# Substitutions in a nanobody modelled against a cupin

The target was a cupin from Alphaproteobacteria, possibly a single domain of a larger protein. The binder was a 121-residue nanobody, whose three variable loops are called CDR1, CDR2 and CDR3.

Target sequence: MNKKIAYKDLEKDGHKNIVLVEKEPNYFLDNHFHNFNVDIIILSGFLEIGLSKSSVILYPGSRFKLKKNETHTERAGPEGVNFLSARPE

Starting nanobody sequence: QVQLVESGGGSVQAGGSLRLSCAASGYTSSIQSVAWFRQAPGKGDERVAVIVFFIDYTNYADSVKGRFTISQDNAKNTVYLQMNSLKPEDTALYYCASNTLPRNREPTDNWGQGTQVTVSS

Predicted structure:
Amino acid sequence: MNKKIAYKDLEKDGHKNIVLVEKEPNYFLDNHFHNFNVDIIILSGFLEIGLSKSSVILYPGSRFKLKKNETHTERAGPEGVNFLSARPE
Amino acid sequence: QVQLVESGGGSVQAGGSLRLSCAASGYTSSIQSVAWFRQAPGKGDERVAVIVFFIDYTNYADSVKGRFTISQDNAKNTVYLQMNSLKPEDTALYYCASNTLPRNREPTDNWGQGTQVTVSS
């Protein structure tokens, strides 16, 4: 996924604080939640999001949104993952 | 930790120019972007310009396009806002903000204290 195209896609949705996140191979974060709405685009690698009754595997070009306070896990693939993340201003 | 210090504000007549500086110190290699915001009395904050280092990208608010230019000097860890053709409505407190992302850590936002720009008619 082209970083500039992905950045502009998030900017079009009104996001003003967009960061590049890089996670190392096999990075894992156990159940947690955020006090903000999640909106991300995967650039390279894979990210698995574990939800209470399901999981979602995100690949390059995937757009993913999650409402604040939703408990989930995060696992990066064997090559890690790079993604853009919209953050609150 | 990153610290931001703005400078270059002041008073100028309409049609004039000013150049603001946002000097960064600390862990500056982790800075991913710098934005200039302004806050006029009784109004919310407006992002007037952003420079995004990892995609070599700049963007501007419609209200300042063609008049303001954001740029950087990596050797001095400084981001500039060149403001030309200033109007009274550009009067505001101008401040810069950055975000940083150390590897495997949460992003952090850093804000300067601001520099006042006053444009008289």
């Amino acid at each position: 996924m082209n970083k500039k195209i992905a950045y502009k896609d998030l900017e079009k949705d009104g996001h003003k604080n967009i960061v590049l996140v890089e996670k190392e191979p096999n990075y894992f974060l156990d159940n947690h939640f955020h006090n903000f709405n999640v909106d991300i685009i995967i650039l390279s690698g894979f990210l698995e999001i574990g939800l209470s009754k399901s999981s979602v595997i995100l690949y390059p070009g995937s757009r993913f949104k999650l409402k604040k306070n939703e408990t989930h896990t995060e696992r990066a693939g064997p090559e890690g993952v790079n993604f853009l993340s919209a953050r609150p201003e | 930790q990153v610290q931001l210090v703005e400078s270059g504000g002041g008073s100028v007549q309409a049609g004039g120019s000013l150049r603001l500086s946002c000097a960064a110190s600390g862990y500056t290699s982790s800075i991913q972007s710098v934005a200039w915001f302004r806050q006029a009395p009784g109004k919310g904050d407006e992002r007037v310009a952003v420079i995004v280092f990892f995609i070599d990208y700049t963007n501007y608010a419609d209200s300042v396009k063609g008049r303001f230019t954001i740029s950087q000097d990596n050797a001095k860890n400084t981001v500039y806002l060149q403001m030309n053709s200033l109007k009274p409505e550009d009067t505001a407190l101008y401040y810069c903000a950055s975000n940083t992302l150390p590897r495997n850590r949460e992003p952090t936002d850093n804000w300067g204290q601001g520099t006042q720009v006053t444009v008289s008619s």

The target site spanned helical residues (K3, K4, Y7, E11), strand residues (I18 to K23, L84) and loop residues (K16, N17, E24, Y27, L29, H34, R87, E89). Numbering is sequential along each chain and follows no antibody scheme. All structures and effects on binding were computed, and none was measured. Each variant was made from and compared with the current lead, initially the starting nanobody, which had no reliably modelled position on the target. Substitutions always refer to the binder.

(1) The first variant changed V to R at position 52 in CDR2, where no starting contacts could be assigned. Introduced into this binder, the substitution was a predicted setback for binding. The variant also lacked a reliable placement, so contacts offered no explanation.

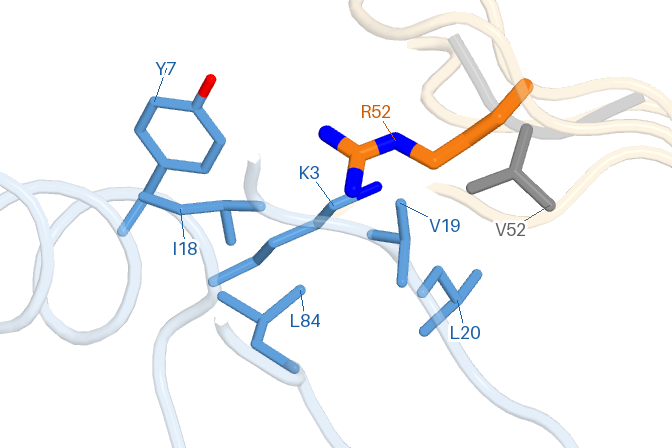
V to R at position 52 near target Y7, L20 and L84, with the old binder overlaid on the new pose, the old side chain gray, the new one orange and target residues blue. Dashes in these pictures mark polar contacts in a single prediction; a bond that most other predictions lack is treated as absent in the text.

(2) Q to L at position 32 in CDR1 was combined with V to Y at position 52, neither original residue having known partners. The pair was predicted to be detrimental to binding. The complex stayed uncertain, and the two effects could not be separated.

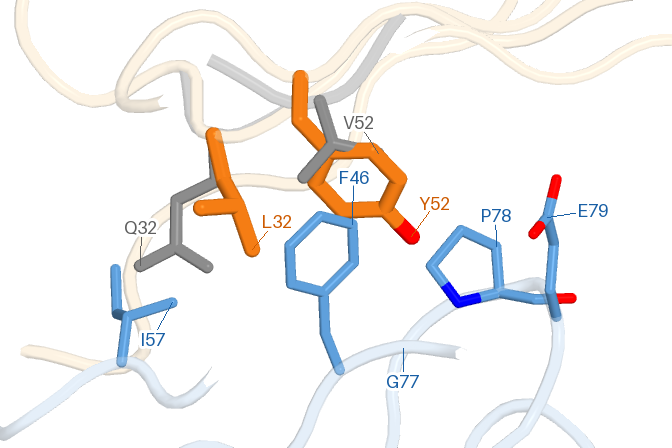
Q to L at position 32 and V to Y at position 52, with the old binder overlaid on the new pose near target F46, I57 and P78.

(3) Two CDR2 residues without assignable contacts were changed together, I to K at position 55 and Y to Q at position 57. The expected effect was weaker binding. Again, no dependable interface emerged to show why.

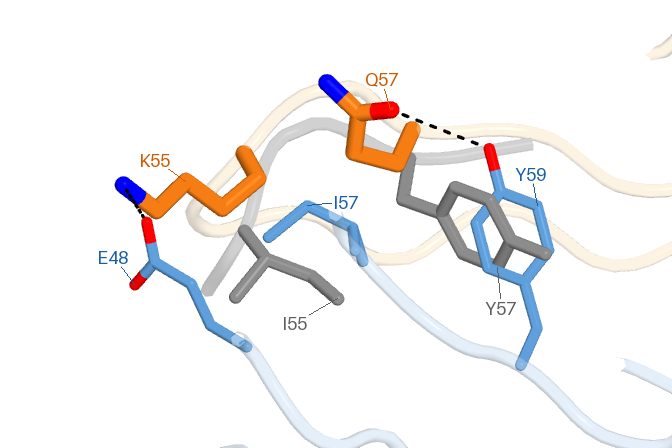
I to K at position 55 and Y to Q at position 57, with the old binder overlaid on the new pose near target E48, I57 and Y59.

(4) In CDR3, whose contacts were equally undefined, N to S at position 104 accompanied P to Q at position 107. The computed verdict was reduced binding. The variant's placement was unresolved, and the starting nanobody remained the current lead.

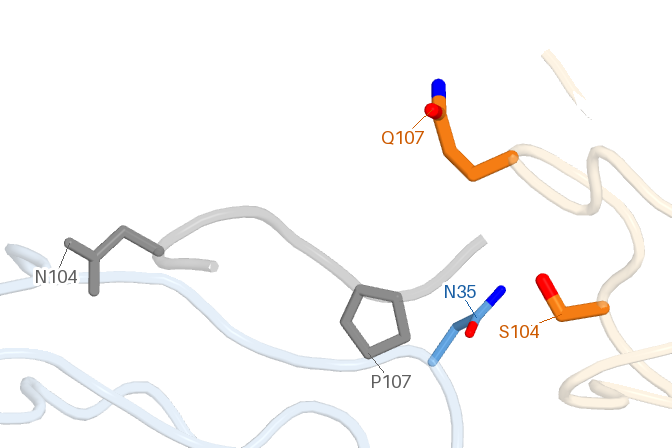
N to S at position 104 and P to Q at position 107, with the old binder overlaid on the new pose near target N35.

(5) D to N at position 109 replaced an acidic CDR3 residue, with no known partner, by its neutral amide. This variant was predicted to bind more strongly and became the current lead. It adopted a defined pose, with N109 hydrogen-bonded to target N17. Removing a negative charge near target E89 may have relieved repulsion.

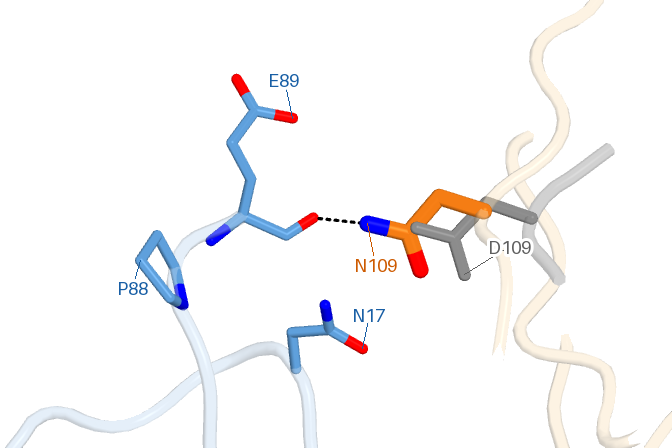
D to N at position 109, with target N17, P88 and E89.

(6) N to T at position 109 altered the residue that bonded to target N17. In the model this was a neutral change for binding, and it was not retained. T109 only grazed N17, suggesting that losing the aspartate had mattered more than gaining the hydrogen bond.

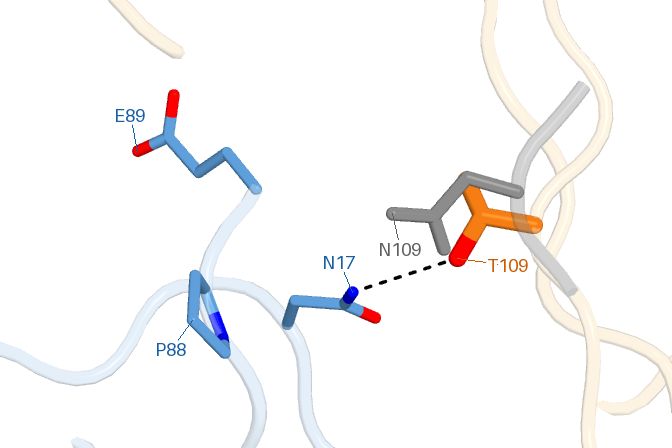
N to T at position 109, with target N17, P88 and E89.

(7) Q to W at position 32 replaced a glutamine that lay against target V19 and L20 and hydrogen-bonded to the L20 backbone. The substitution was predicted to be highly detrimental. The binder no longer had a reliable placement. The bulky indole probably could not reproduce the amide's bond in the space available.

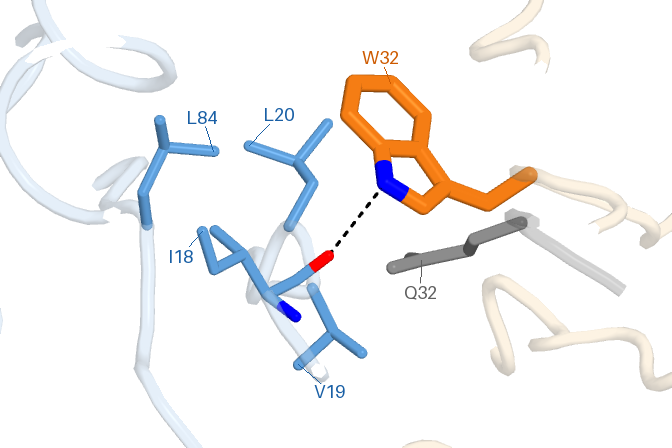
Q to W at position 32, with target I18, V19, L20 and L84.

(8) F to L at position 54 in CDR2 removed a ring that rested on target Y7, L20 and L84. Binding was expected to weaken greatly. The modelled complex became uncertain. Leucine is also hydrophobic, but it probably covered this patch less fully than a flat aromatic ring.

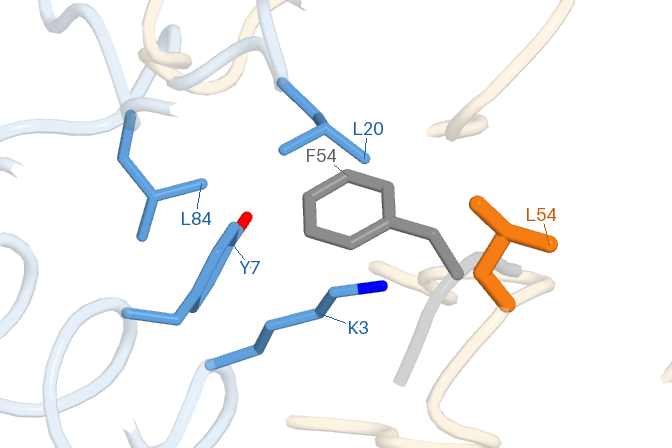
F to L at position 54, with the variant overlaid on the earlier pose near target Y7, L20 and L84.

(9) F to I at position 54 put a beta-branched side chain in place of the same ring on target Y7, L20 and L84. The computed verdict was sharply reduced binding, with no dependable pose. The two aliphatic replacements together suggested that hydrophobicity alone was insufficient here.

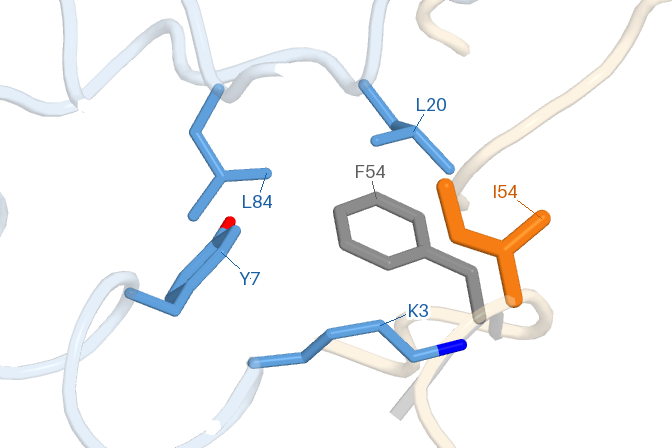
F to I at position 54, with target K3, Y7, L20 and L84.

(10) N to V at position 59 in CDR2 replaced a hydrogen-bond partner of target E11. The variant was predicted to bind less strongly. V59 made only marginal contact with E11, and binder R47 lost its salt bridge to that residue, although binder E106 gained one with target R87. The setback may have reflected losing polar partners for E11 without better contacts to compensate.

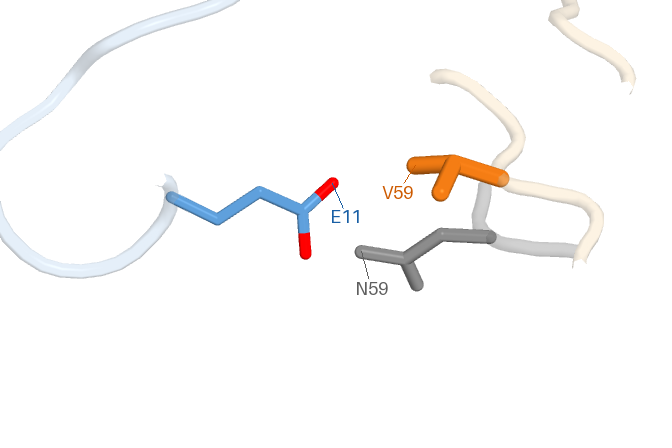
N to V at position 59, with target E11.

(11) I to W at position 55 enlarged a residue that nestled against K3, K4 and Y7 of the target helix. This was a large predicted setback for binding. No credible pose remained, possibly because tryptophan was too large to sit among those side chains.

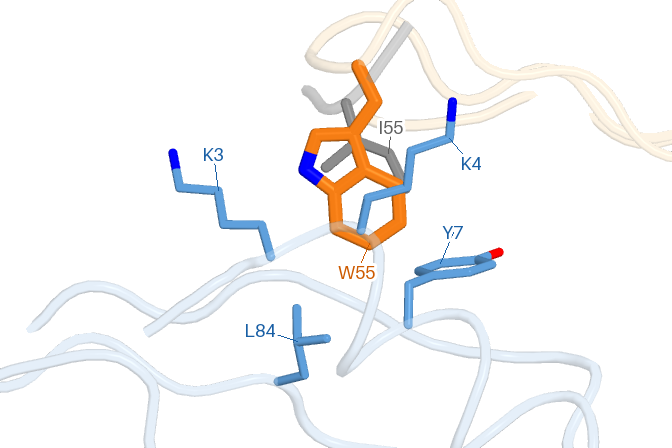
I to W at position 55, with the variant overlaid on the earlier pose near target K3, K4 and Y7.

(12) L to V at position 101 shortened a CDR3 side chain that touched target V21. Applied to this binder, the substitution was predicted to be beneficial, and it entered the current lead. V101 lay against target V19 instead. The compact hydrophobic residue may have let the loop fit the strand more closely.

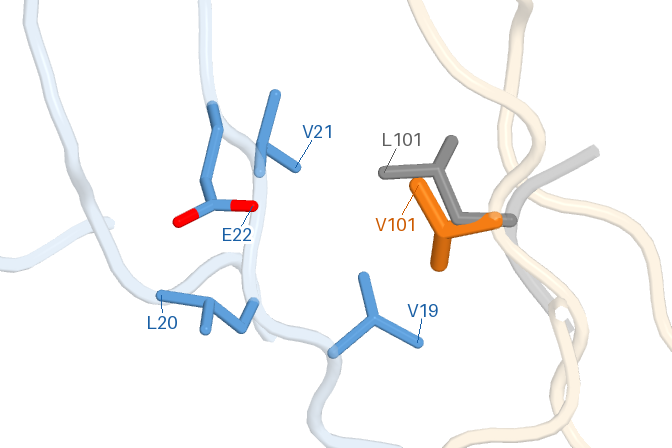
L to V at position 101, with target V19, L20, V21 and E22.

(13) I to Q at position 55 introduced a polar amide where isoleucine met target K3, K4 and Y7. The expectation from the model was much weaker binding, and the binder's placement became unreliable. Despite the lysines' charges, the surface contacted here was probably their hydrocarbon stems and the tyrosine ring, which would suit a nonpolar partner.

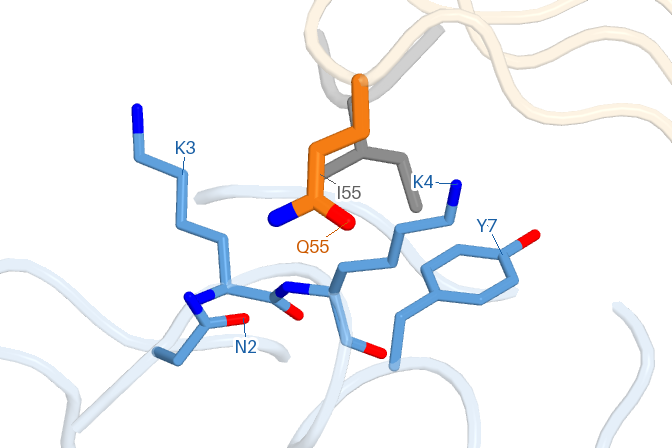
I to Q at position 55, with the variant overlaid on the earlier pose near target K3, K4 and Y7.

(14) S to G at position 30 removed a CDR1 side chain that made no persistent contact with the target. The computed verdict was essentially unchanged binding, and the current lead was kept. G30 also made no lasting contact, consistent with a position outside the interface.

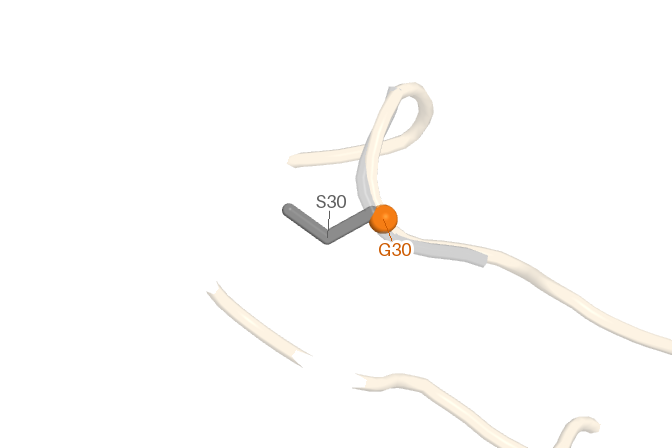
S to G at position 30, with no target residue close enough to be drawn.

(15) V to D at position 101 put a carboxylate in place of the side chain resting on target V19. This variant was predicted to bind far less strongly. It had no well-defined pose. Burying a charge against a valine-rich strand would probably cost hydration with little in return.

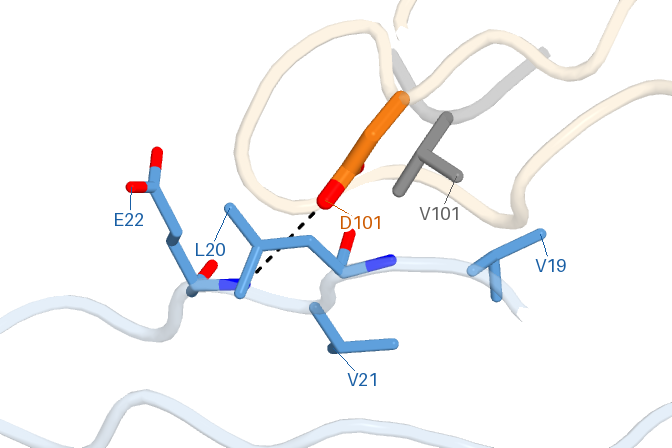
V to D at position 101, with target V19, L20, V21 and E22.

(16) V to R at position 52 was paired with F to L at position 54. V52 had contacted target Y7, and F54 had contacted Y7, L20 and L84. Together they were a severe predicted setback and left the complex unresolved. Leucine at 54 had been very damaging alone in variant 8, so the arginine's share could not be determined.

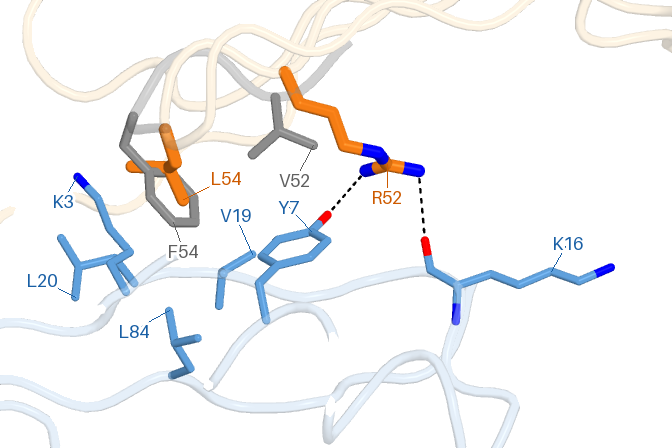
V to R at position 52 and F to L at position 54, with target Y7, L20 and L84.

(17) Q to L at position 32, this time alone, replaced the residue that touched target L20 and bonded to its backbone. It was predicted to be strongly detrimental, and no trustworthy pose was found. Leucine is close to glutamine in size but has no polar side-chain group, which pointed to the hydrogen bond as the important feature.

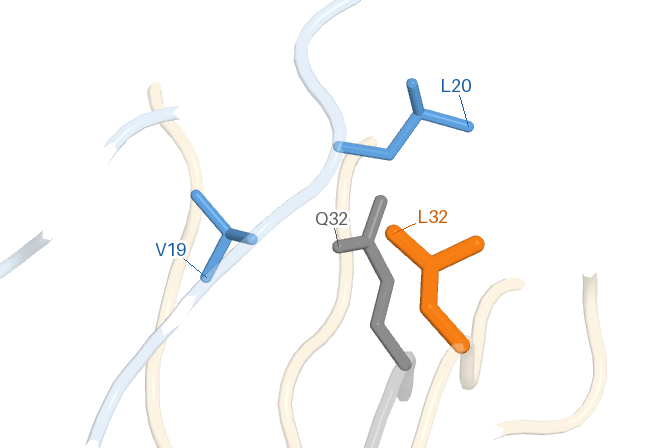
Q to L at position 32, with target V19 and L20.

(18) Y to Q at position 57 was combined with N to T at position 109. Y57 had lain along target K4, Y7, K8 and E11 and hydrogen-bonded to E11, while N109 by then only brushed target N17, P88 and E89. The pair was expected to strengthen binding greatly, and both substitutions entered the current lead. Q57 kept a hydrogen bond to E11 without the tyrosine's packing, and T109 made no sustained contact. Binder R47 moved its salt bridge from E11 to target E89, while binder F54 and V101 added contacts with target V19 and V21, respectively. Binder N59 lost its bond to E11, so the two bonds lost in variant 10 were apparently dispensable in this arrangement. A smaller residue at 57 may have let the binder settle onto the strand. Threonine at 109 had been neutral in an earlier lead, but glutamine at 57 was never tested alone, so neither could take sole credit.

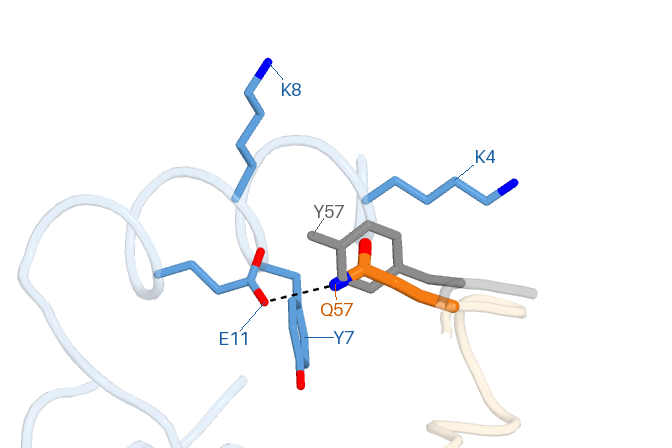
Y to Q at position 57, with target K4, Y7, K8 and E11.

(19) I to T at position 55 kept the beta branch but shortened the side chain lying on target K3, K4 and Y7 and added a hydroxyl. The variant was predicted to bind much less strongly and was not retained. Its placement was uncertain, suggesting that branching could not make up for lost nonpolar surface.

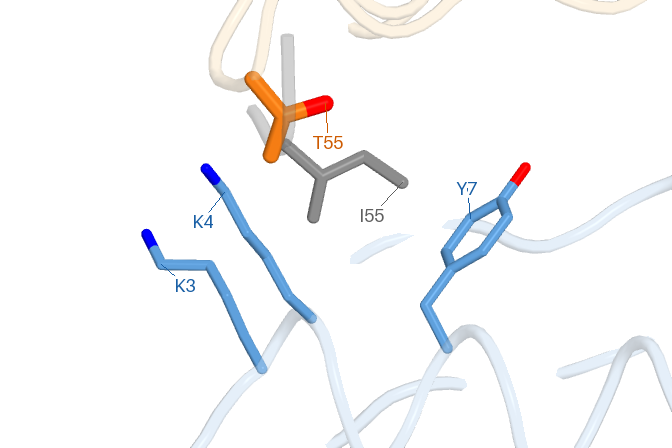
I to T at position 55, with the variant overlaid on the earlier pose near target K3, K4 and Y7.

The best design overall was variant 18, which had a confidently modelled interface and far better predicted binding than the starting nanobody. It carried Y to Q at position 57, L to V at position 101 and, by way of asparagine, D to T at position 109.

Final nanobody sequence: QVQLVESGGGSVQAGGSLRLSCAASGYTSSIQSVAWFRQAPGKGDERVAVIVFFIDQTNYADSVKGRFTISQDNAKNTVYLQMNSLKPEDTALYYCASNTVPRNREPTTNWGQGTQVTVSS

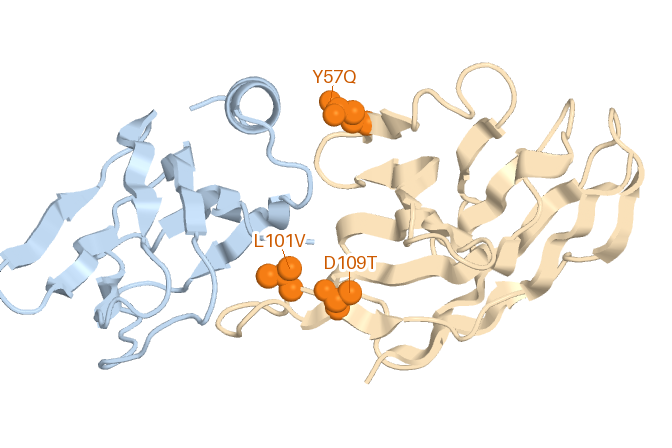
The final complex, with the target pale blue, the binder pale orange and the side chains that differ from the start as orange spheres.

The predictions favored a hydrophobic centre with polar contacts around it. In the binder, this meant an aromatic F54 over target Y7, V19, L20 and L84, a medium-sized nonpolar I55 against K3, K4 and Y7, and a compact V101 on V19 and V21, with V52 also touching Y7. They favored the Q32 amide for bonding to the target L20 backbone, and Q57, bonded to target E11, together with an uncharged residue at 109.

Other modelled contacts were not tested individually. Binder R47, in the framework, bonded to the target K16 backbone and paired with E89. In CDR3, N99 bonded to target N17, R103 lay against E24, N104 bonded to E22 and E24 and touched Y27, E106 paired with K23, and P107 rested on V19 and R87.

The predictions argued against leucine or isoleucine at binder position 54, bulky or polar residues at 55, leucine or tryptophan at 32, valine at 59 in the lead where it was tried, and a negative charge at 101 or 109.